An exposed aspartate is the landmark of this site. It sits in a helix with a leucine before it and a second aspartate after it, so the surface around it is greasy on one side and negatively charged on the other. The target is a phosphopantetheine-binding protein from Actinomycetes, and the sequence shown may be one domain of it. The binder is an antibody Fv, a heavy and a light variable domain. Everything below, the structures as well as the binding outcomes, is computed; nothing has been measured.

Target: MNAPPSTSEDRQLTVDALRRAVPGLVPEDLDDLADADPLRERLELDSLDFLAFAETLAATARVRIDETDYPDLATLGSCVAFLHRRRASTP

Starting design: VH: EVQLVQSGAEVKKPGSSVKVSCKASGYGYTLKGIHWVRQAPGQSLEWIGYISTKFNMIDYNQKFKNRATLTVDNPTNTAYMELSSLRSEDTAFYYCVNVRNKEAYWGQGTLVTVSS VL: DIQLTQSPSTLSASVGDRVTITCRASESISRGSKNLLTWFQQKPGKAPKLLMYAASTLQSGVPSRFSGSGSGTEFTLTISSLQPDDFATYYCQQYYQFPRSFGQGTKVEVK

A model of the two together, with the target as the first chain:
């Protein structure tokens, strides 16, 4: 009935996963995040932060994310593209 | 430099609603997100919630989730906080706060008084 | 939700005194080496002013007599030599998680 997931929805899922998974992210940093910004450097994520983010994103977006997918989660823009591919291919 | 100008003081009866506005201005500035915080006279600060217009995301303090409504009108660069079912304990200064570059910019505050 | 408790609630002091204010969190608000606590100063009739973030990083323009320390659940704000401009109420605030929360405040008043 509804249209396929939009890039706006994929963006919201990504930002929500960051906010929920990573303690201490200030709203300014998330609101000023450009699509090309490298997430780990821009948001100062360590390996545990990134793992928590990836697990939270997988759960909330209802997609599978393996370690081999982590290079596709380097920026906000690449996360959106990744989710678009994975959620659009789900019937 | 961001300037936040809030609407004027209001006197309300219990059970009614109030809508406080917060207009952001500054050269080339577009409001991306705003916190709302209140302070009862002589008391500490209490976080009400946050709204992001870039991501259409709203976070409420659970205490206010059923009574507070946060919105932003992008064309006017104005944020709004509406609080319904007012009680005497809602009497407070209400502040909008924008955080940028590790700095907090506060509106001047809006006193809302709830009395019979 | 994370509660912050400040002590003392009120502190009487003279110019030149060393002042220490404590903020205790109900659970850890540290992430790795980051201590996710902000200190605010508020004077009557004015909005709060940010003094420092990350527990110990001074905001630009804040005098060096202000310092902060602590980690985990215990934090302190110290004014090494109290000045007339420092009589105010001080609040700690955690930004570890939503909802954000504040301590109940410590009023520093003239002896």
């Amino acid at each position: 009935m509804n249209a396929p997931p939009s890039t706006s929805e994929d963006r919201q899922l990504t930002v929500d996963a960051l906010r929920r998974a990573v303690p201490g992210l200030v709203p300014e940093d998330l609101d000023d995040l450009a699509d090309a910004d490298p997430l780990r450097e821009r948001l100062e994520l360590d390996s545990l932060d990134f793992l928590a983010f990836a697990e939270t994103l997988a759960a909330t977006a209802r997609v599978r994310i393996d370690e081999t997918d982590y290079p596709d989660l380097a920026t906000l823009g690449s996360c959106v593209a990744f989710l678009h591919r994975r959620r659009a291919s789900t019937p | 430099e961001v300037q936040l100008v809030q609407s004027g003081a209001e006197v309300k009866k219990p059970g009614s609603s109030v809508k406080v506005s917060c207009k952001a201005s500054g050269y080339g500035y577009t409001l991306k997100g705003i916190h709302w915080v209140r302070q009862a006279p002589g008391q500490s600060l209490e976080w009400i919630g946050y709204i992001s217009t870039k991501f259409n995301m709203i976070d409420y303090n659970q205490k206010f989730k059923n009574r507070a409504t946060l919105t932003v009108d992008n064309p006017t660069n104005t944020a709004y906080m509406e609080l319904s079912s007012l009680r005497s304990e809602d009497t407070a200064f209400y502040y909008c706060v924008n955080v940028r570059n590790k700095e907090a910019y506060w509106g001047q505050g809006t006193l809302v008084t709830v009395s019979s | 939700d994370i509660q912050l408790t400040q002590s003392p609630s009120t502190l009487s002091a003279s110019v030149g005194d060393r002042v220490t204010i404590t903020c205790r969190a109900s659970e850890s608000i540290s992430r790795g080496s980051k201590n996710l606590l902000t200190w605010f100063q508020q004077k009557p009739g004015k909005a709060p002013k940010l003094l420092m973030y990350a527990a110990s990083t001074l905001q630009s323009g804040v005098p060096s007599r202000f310092s902060g320390s602590g980690s985990g659940t215990e934090f302190t704000l110290t004014i090494s030599s109290l000045q007339p401009d420092d009589f105010a109420t001080y609040y700690c605030q955690q930004y570890y998680q939503f909802p954000r929360s504040f301590g109940q405040g410590t009023k520093v008043e003239v002896k």

Residues are numbered straight along each chain as shown, not by an antibody scheme. The prefixes H: and L: mark the binder's heavy and light chains; a residue without a prefix belongs to the target.

The landmark is Asp31. In the modelled starting complex, H:Tyr50 and H:Ser52 hydrogen-bond to it, and H:Lys54 reaches the backbone of Asp31 and Leu33. H:Lys32 pairs with Asp32. H:Phe55 lies over Arg11, Val15, Leu30 and Leu76, while H:Asp59 pairs with Arg19. The light chain covers the neighboring loop, Pro23 and Gly24, and L:Arg31 pairs with Asp49. In each round, edits are made to the working design, the best one so far. Try guessing each outcome as the edit is named.

Round 1. With H:asparagine 101 to phenylalanine and L:tyrosine 96 to arginine, the binder is predicted to bind the target less tightly. The working design stays as it is. H:Asn101 has no steady contact to lose. L:Tyr96, in the third light-chain loop, lies against Pro23 and shares a backbone-to-backbone hydrogen bond with Gly24. The variant's own pose is too uncertain to read, but losing an aromatic ring beside a proline may be part of the cost.

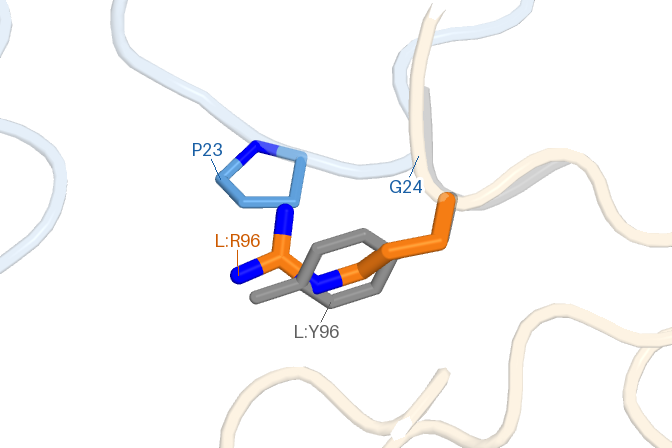
L:tyrosine 96 (gray) to arginine (orange), laid onto the earlier design's pose, with Pro23 and Gly24 of the target in blue. Throughout, dashed lines are the polar contacts of just the one model drawn; the text follows the consensus of the predictions, so the two can differ.

Round 2. Introducing H:serine 52 to proline and L:arginine 100 to leucine into the binder is predicted to decrease its affinity for the target sharply. Neither edit is kept. H:Ser52 hydrogen-bonds to Asp31, and L:Arg100 only grazes Leu25, Val26 and Pro27. No reliable pose shows what replaces these contacts. Proline has no hydroxyl to offer Asp31, which probably hurts, though the two edits cannot be separated.

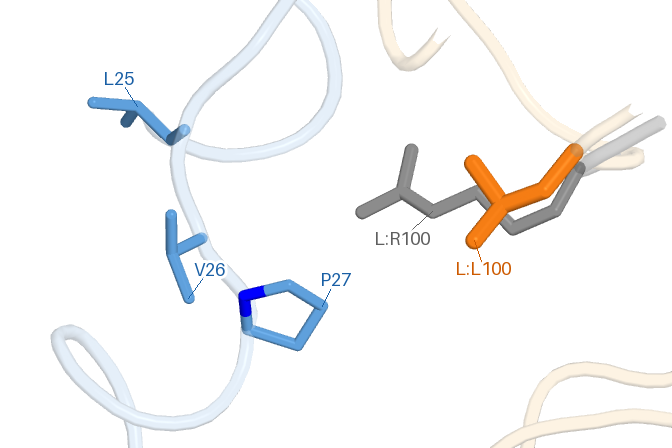
L:arginine 100 to leucine, near Leu25, Val26 and Pro27.

Round 3. Consequence of L:tyrosine 96 to serine: weakened binding, by prediction. The working design is unchanged. This edit stands alone, so the loss belongs to position 96. Serine is small and has no ring to lay against Pro23, which likely matters more than the hydroxyl it retains. The modelled pose is again too doubtful to show serine's own contacts.

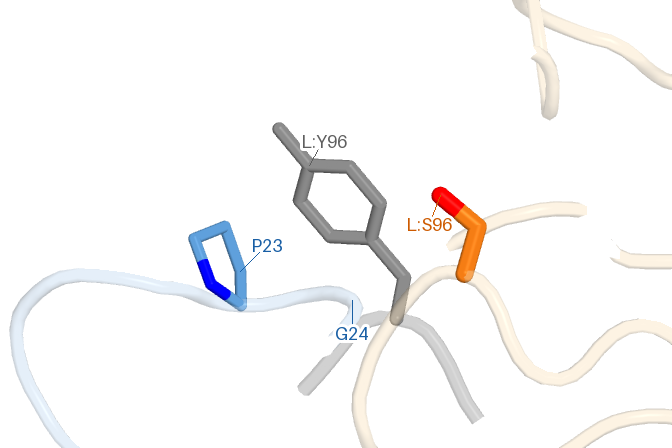
L:tyrosine 96 to serine, beside Pro23 and Gly24.

Round 4. The L:arginine 31 to asparagine variant of this binder is, by prediction, a much weaker binder than the working design, which therefore stands. L:Arg31, in the first light-chain loop, does several jobs: it pairs with Asp49, hydrogen-bonds to the backbone of Pro23, and rests against both residues. Asparagine is shorter and uncharged, so it probably supplies neither the charge nor the bulk. Its actual contacts cannot be read with confidence.

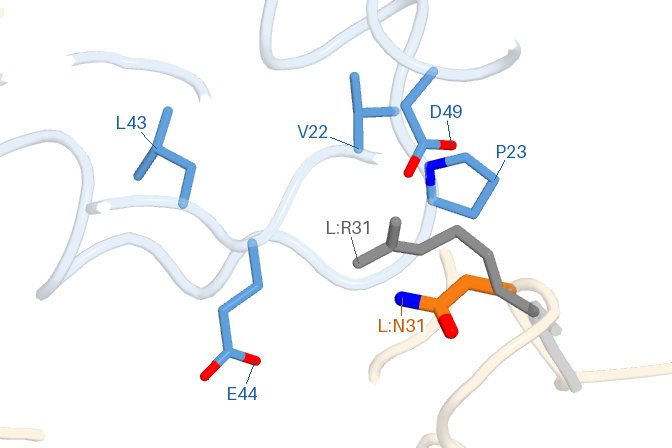
L:arginine 31 to asparagine, laid onto the earlier design's pose, with Val22, Pro23, Leu43, Glu44 and Asp49.

Round 5. With H:aspartate 59 to glutamate and H:asparagine 101 to glutamine, the binder is predicted to bind the target about as tightly as before. The edits are not carried forward. H:Glu59 keeps the salt bridge to Arg19, as expected when one acid replaces another. H:Gln101, like the asparagine before it, finds no steady contact. Elsewhere, L:Arg31 shifts from Pro23 and the packing on Asp49 toward Val22 and the backbone of Leu43 and Glu44, with no clear net effect.

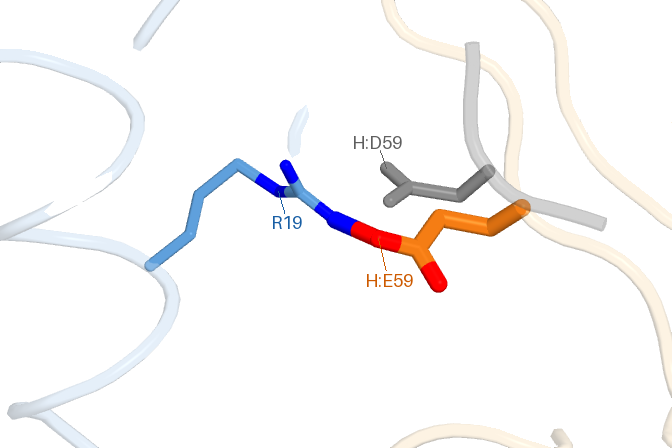
H:aspartate 59 to glutamate, facing Arg19.

Round 6. Introducing H:valine 99 to asparagine into the binder is predicted to increase its affinity for the target. The edit is kept, and H:Asn99 joins the working design. This residue sits in the third heavy-chain loop, against Glu28. Valine only packs there; with asparagine, the packing remains and the residue's backbone also hydrogen-bonds to Glu28. A polar side chain is plausibly better company for a charged glutamate than a greasy one. H:Lys102 also gains a salt bridge with Glu44.

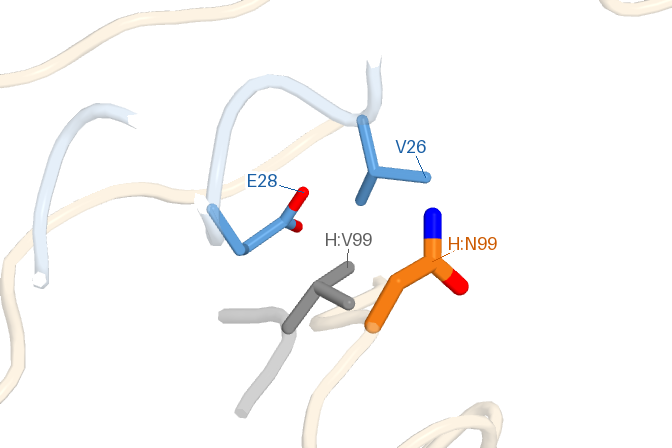
H:valine 99 to asparagine, near Val26 and Glu28.

Round 7. Consequence of L:arginine 31 to tyrosine together with L:tyrosine 96 to arginine: binding preserved, by prediction. Neither edit is adopted. L:Tyr31 gives up the salt bridge with Asp49 but packs on Pro23 and Leu48. L:Arg96 still touches Pro23 but loses the backbone hydrogen bond with Gly24. One edit may be offsetting the other, but this round alone cannot show it.

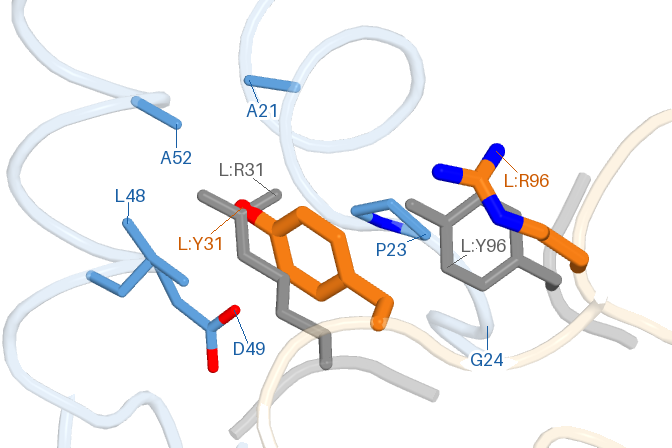
L:arginine 31 to tyrosine and L:tyrosine 96 to arginine, around Ala21, Pro23, Gly24, Leu48, Asp49 and Ala52.

Round 8. The H:lysine 54 to arginine variant of this binder is, by prediction, a much weaker binder than the working design, so lysine stays. On paper the swap looks mild. Arginine keeps the hydrogen bonds to the backbone of Asp31 and Leu33 and adds a salt bridge with Asp35, though it no longer packs on Asp31 and its charge lies close to that of Arg11. Farther away, H:Asn99 loses its backbone hydrogen bond to Glu28. These contacts do not clearly account for so large a drop.

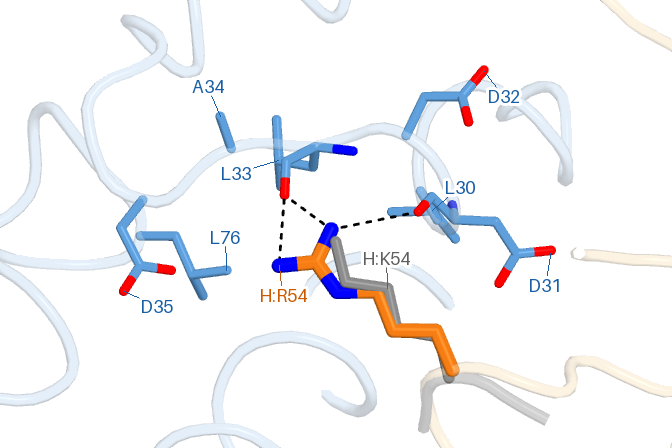
H:lysine 54 to arginine, among Leu30, Asp31, Asp32, Leu33, Ala34, Asp35 and Leu76.

Round 9. With L:tyrosine 96 to arginine, the binder is predicted to bind the target less tightly. Tyrosine stays. Arginine still packs on Pro23, and the backbone hydrogen bond with Gly24 survives, so the contact list looks unchanged. What is gone is the aromatic ring, a likely reason for the loss. Set beside round 7, this also hints that L:Tyr31 was making up for L:Arg96 there.

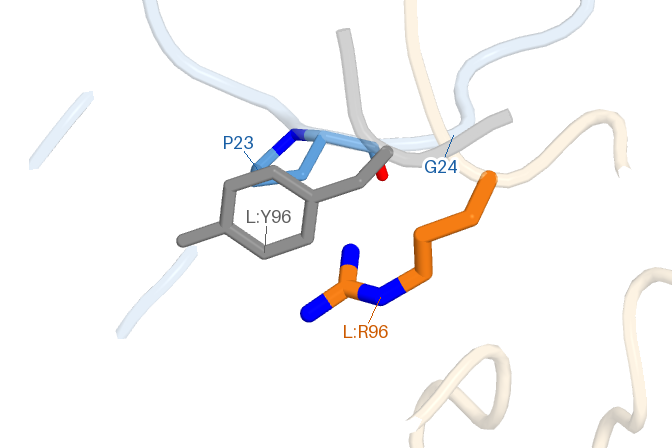
L:tyrosine 96 to arginine alone, with Pro23 and Gly24.

Round 10. Introducing H:phenylalanine 55 to serine into the binder is predicted to decrease its affinity for the target. The edit is dropped. H:Phe55, in the second heavy-chain loop, packs on Arg11 and Val15 in the working design. Serine merely brushes Gln12 and Asp31. It is probably too small and too polar to replace the ring's greasy contact. The salt bridge to Glu44 passes from H:Lys102 to L:Lys34, which does not rescue the variant.

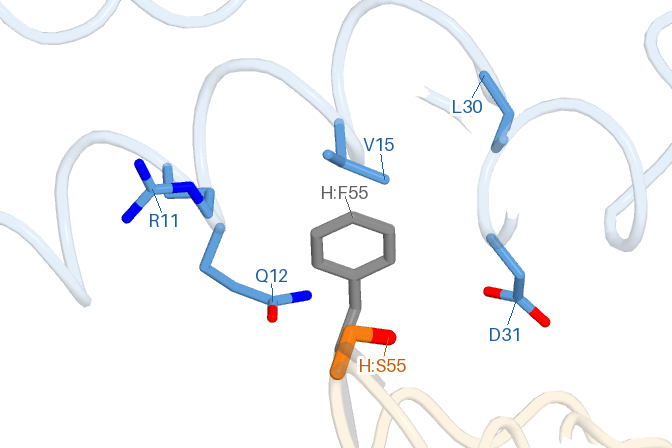
H:phenylalanine 55 to serine, with Arg11, Gln12, Val15, Leu30 and Asp31.

Round 11. Consequence of H:lysine 54 to arginine together with H:asparagine 99 to valine: binding about preserved, by prediction. The working design keeps lysine and asparagine. H:Arg54 holds the backbone of Asp31 and Leu33, this time without the salt bridge to Asp35. H:Val99 packs on Glu28 but loses the backbone hydrogen bond. Arginine is far less costly here than alone in round 8, so its effect seems to depend on its surroundings; the contacts do not say why.

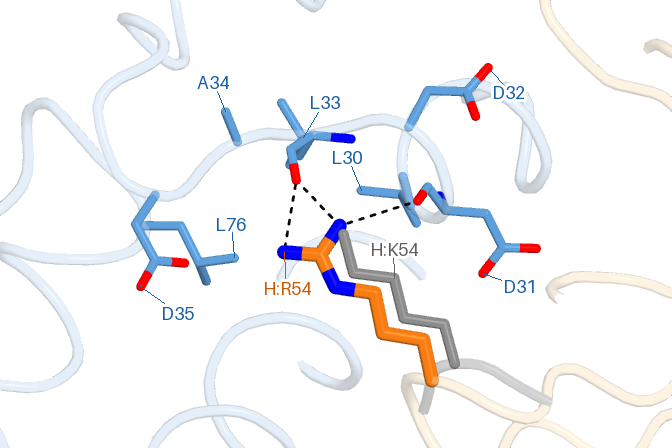
H:lysine 54 to arginine, among Leu30, Asp31, Asp32, Leu33, Ala34, Asp35 and Leu76.

Round 12. The variant with H:asparagine 98 to aspartate and L:tyrosine 96 to histidine is, by prediction, a weaker binder than the working design. Neither edit is kept. L:His96 retains the packing on Pro23 and the backbone hydrogen bond with Gly24. H:Asn98 had only a faint contact with Glu28, and aspartate has no steady one. Placing a negative charge near Glu28 may be unfavorable, but the blame cannot be divided.

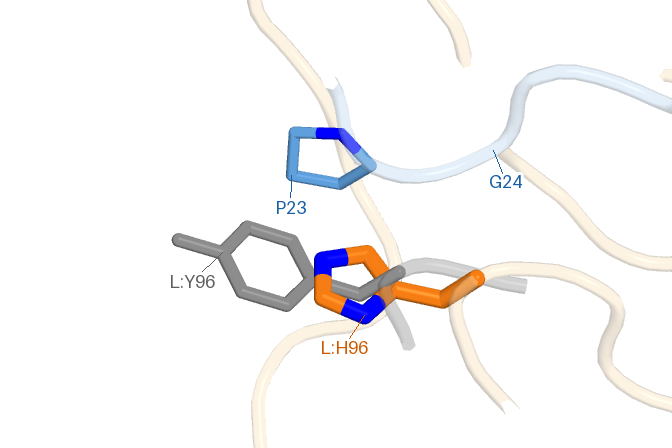
L:tyrosine 96 to histidine, beside Pro23 and Gly24.

Round 13. With H:arginine 100 to lysine and L:arginine 31 to tyrosine, the binder is predicted to bind the target more tightly. Both edits enter the working design. L:Tyr31 trades the salt bridge with Asp49 for a hydrogen bond to it, and packs on both Pro23 and Asp49. An aromatic ring that also carries a hydroxyl plausibly suits a proline next to an acid. H:Arg100 barely met Asp32, and H:Lys100 has no steady contact, yet its share in the gain remains unknown.

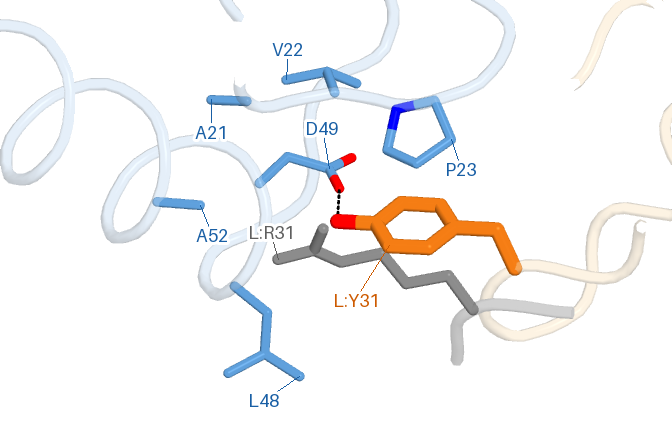
L:arginine 31 to tyrosine, around Ala21, Val22, Pro23, Leu48, Asp49 and Ala52.

Round 14. Introducing H:leucine 31 to isoleucine and H:lysine 54 to arginine into the binder is predicted to increase its affinity for the target. Both are carried forward. H:Arg54 keeps the backbone hydrogen bonds and its packing on Asp31, and pairs with Asp35, even with Arg11 close by. Added charge pairing may help, but the same salt bridge did not save round 8. H:Ile31, like leucine before it, has no steady contact, so the contacts leave its role open.

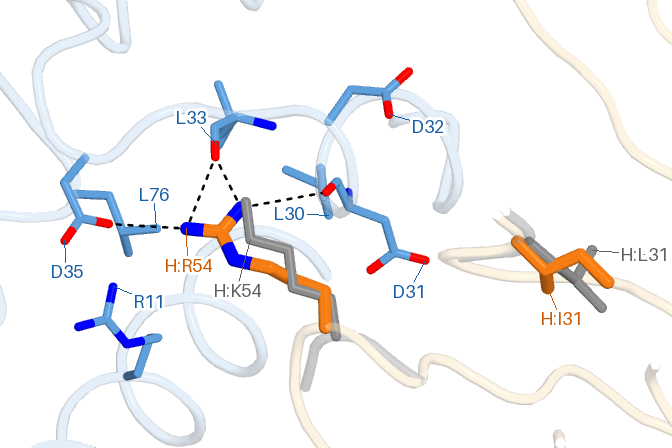
H:leucine 31 to isoleucine and H:lysine 54 to arginine, near Arg11, Leu30, Asp31, Asp32, Leu33, Asp35 and Leu76.

Round 15. Consequence of H:asparagine 99 to valine together with L:tyrosine 31 to arginine: strongly weakened binding, by prediction. The working design keeps asparagine and tyrosine. H:Val99 retains packing and a backbone hydrogen bond at Glu28 but loses the side chain's own hydrogen bond, which valine cannot make. L:Arg31 regains the salt bridge with Asp49 and a hydrogen bond to the backbone of Pro23. The restored charge pair evidently does not compensate, though the two edits' costs cannot be told apart.

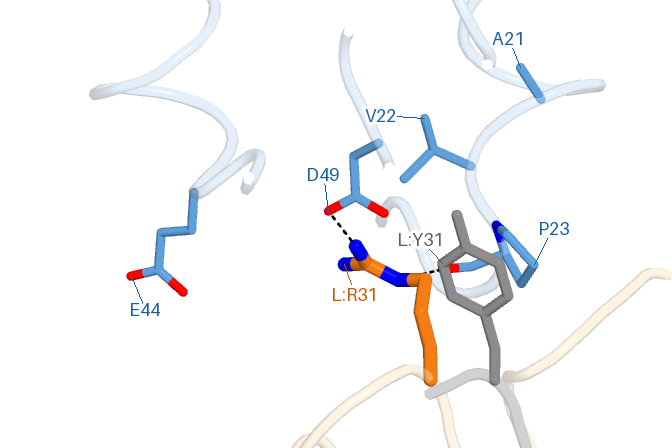
L:tyrosine 31 to arginine, with Ala21, Val22, Pro23, Glu44 and Asp49.

The best design overall is the one from round 14. It carries five changes from the start: H:leucine 31 to isoleucine, H:lysine 54 to arginine, H:valine 99 to asparagine, H:arginine 100 to lysine and L:arginine 31 to tyrosine. It is predicted to bind far more tightly than the starting design.

Best design: VH: EVQLVQSGAEVKKPGSSVKVSCKASGYGYTIKGIHWVRQAPGQSLEWIGYISTRFNMIDYNQKFKNRATLTVDNPTNTAYMELSSLRSEDTAFYYCVNNKNKEAYWGQGTLVTVSS VL: DIQLTQSPSTLSASVGDRVTITCRASESISYGSKNLLTWFQQKPGKAPKLLMYAASTLQSGVPSRFSGSGSGTEFTLTISSLQPDDFATYYCQQYYQFPRSFGQGTKVEVK

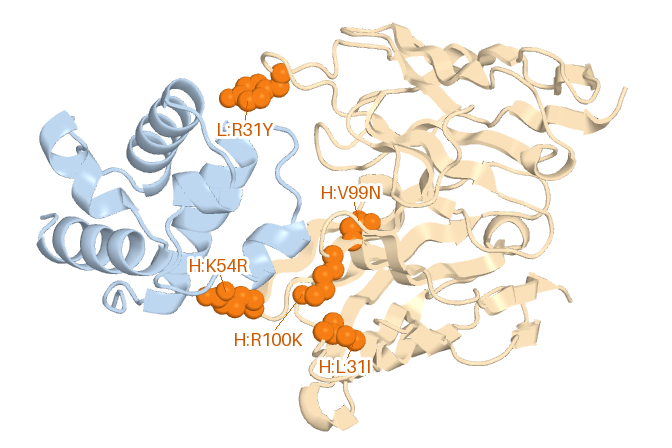
The whole complex of the best design, target in pale blue and binder in pale orange, with the side chains that differ from the start as orange spheres.

What does this target want from a binder? Around Asp31, the predictions favor hydrogen-bonding and positively charged side chains. Serine at H:52 looks worth keeping and proline worth avoiding, although proline was tried only alongside another edit. H:54 needs a long, positively charged chain; arginine does well in the best design but poorly in an earlier one, so test it in context. H:55 calls for a large aromatic residue against Arg11 and Val15, not a small polar one. At H:59, an acid of either length appears to serve Arg19.

Beside Glu28, asparagine at H:99 is favored over valine, most clearly in round 6, where it changes alone. On the Pro23 side, tyrosine is favored at L:96: serine and arginine each cost binding on their own, while histidine remains unresolved. At L:31, tyrosine looks best, arginine is serviceable, and asparagine is to be avoided. The broad lesson is to match the acids with polar or positive partners, give the proline an aromatic ring, and recheck even a conservative swap whenever its neighbors change.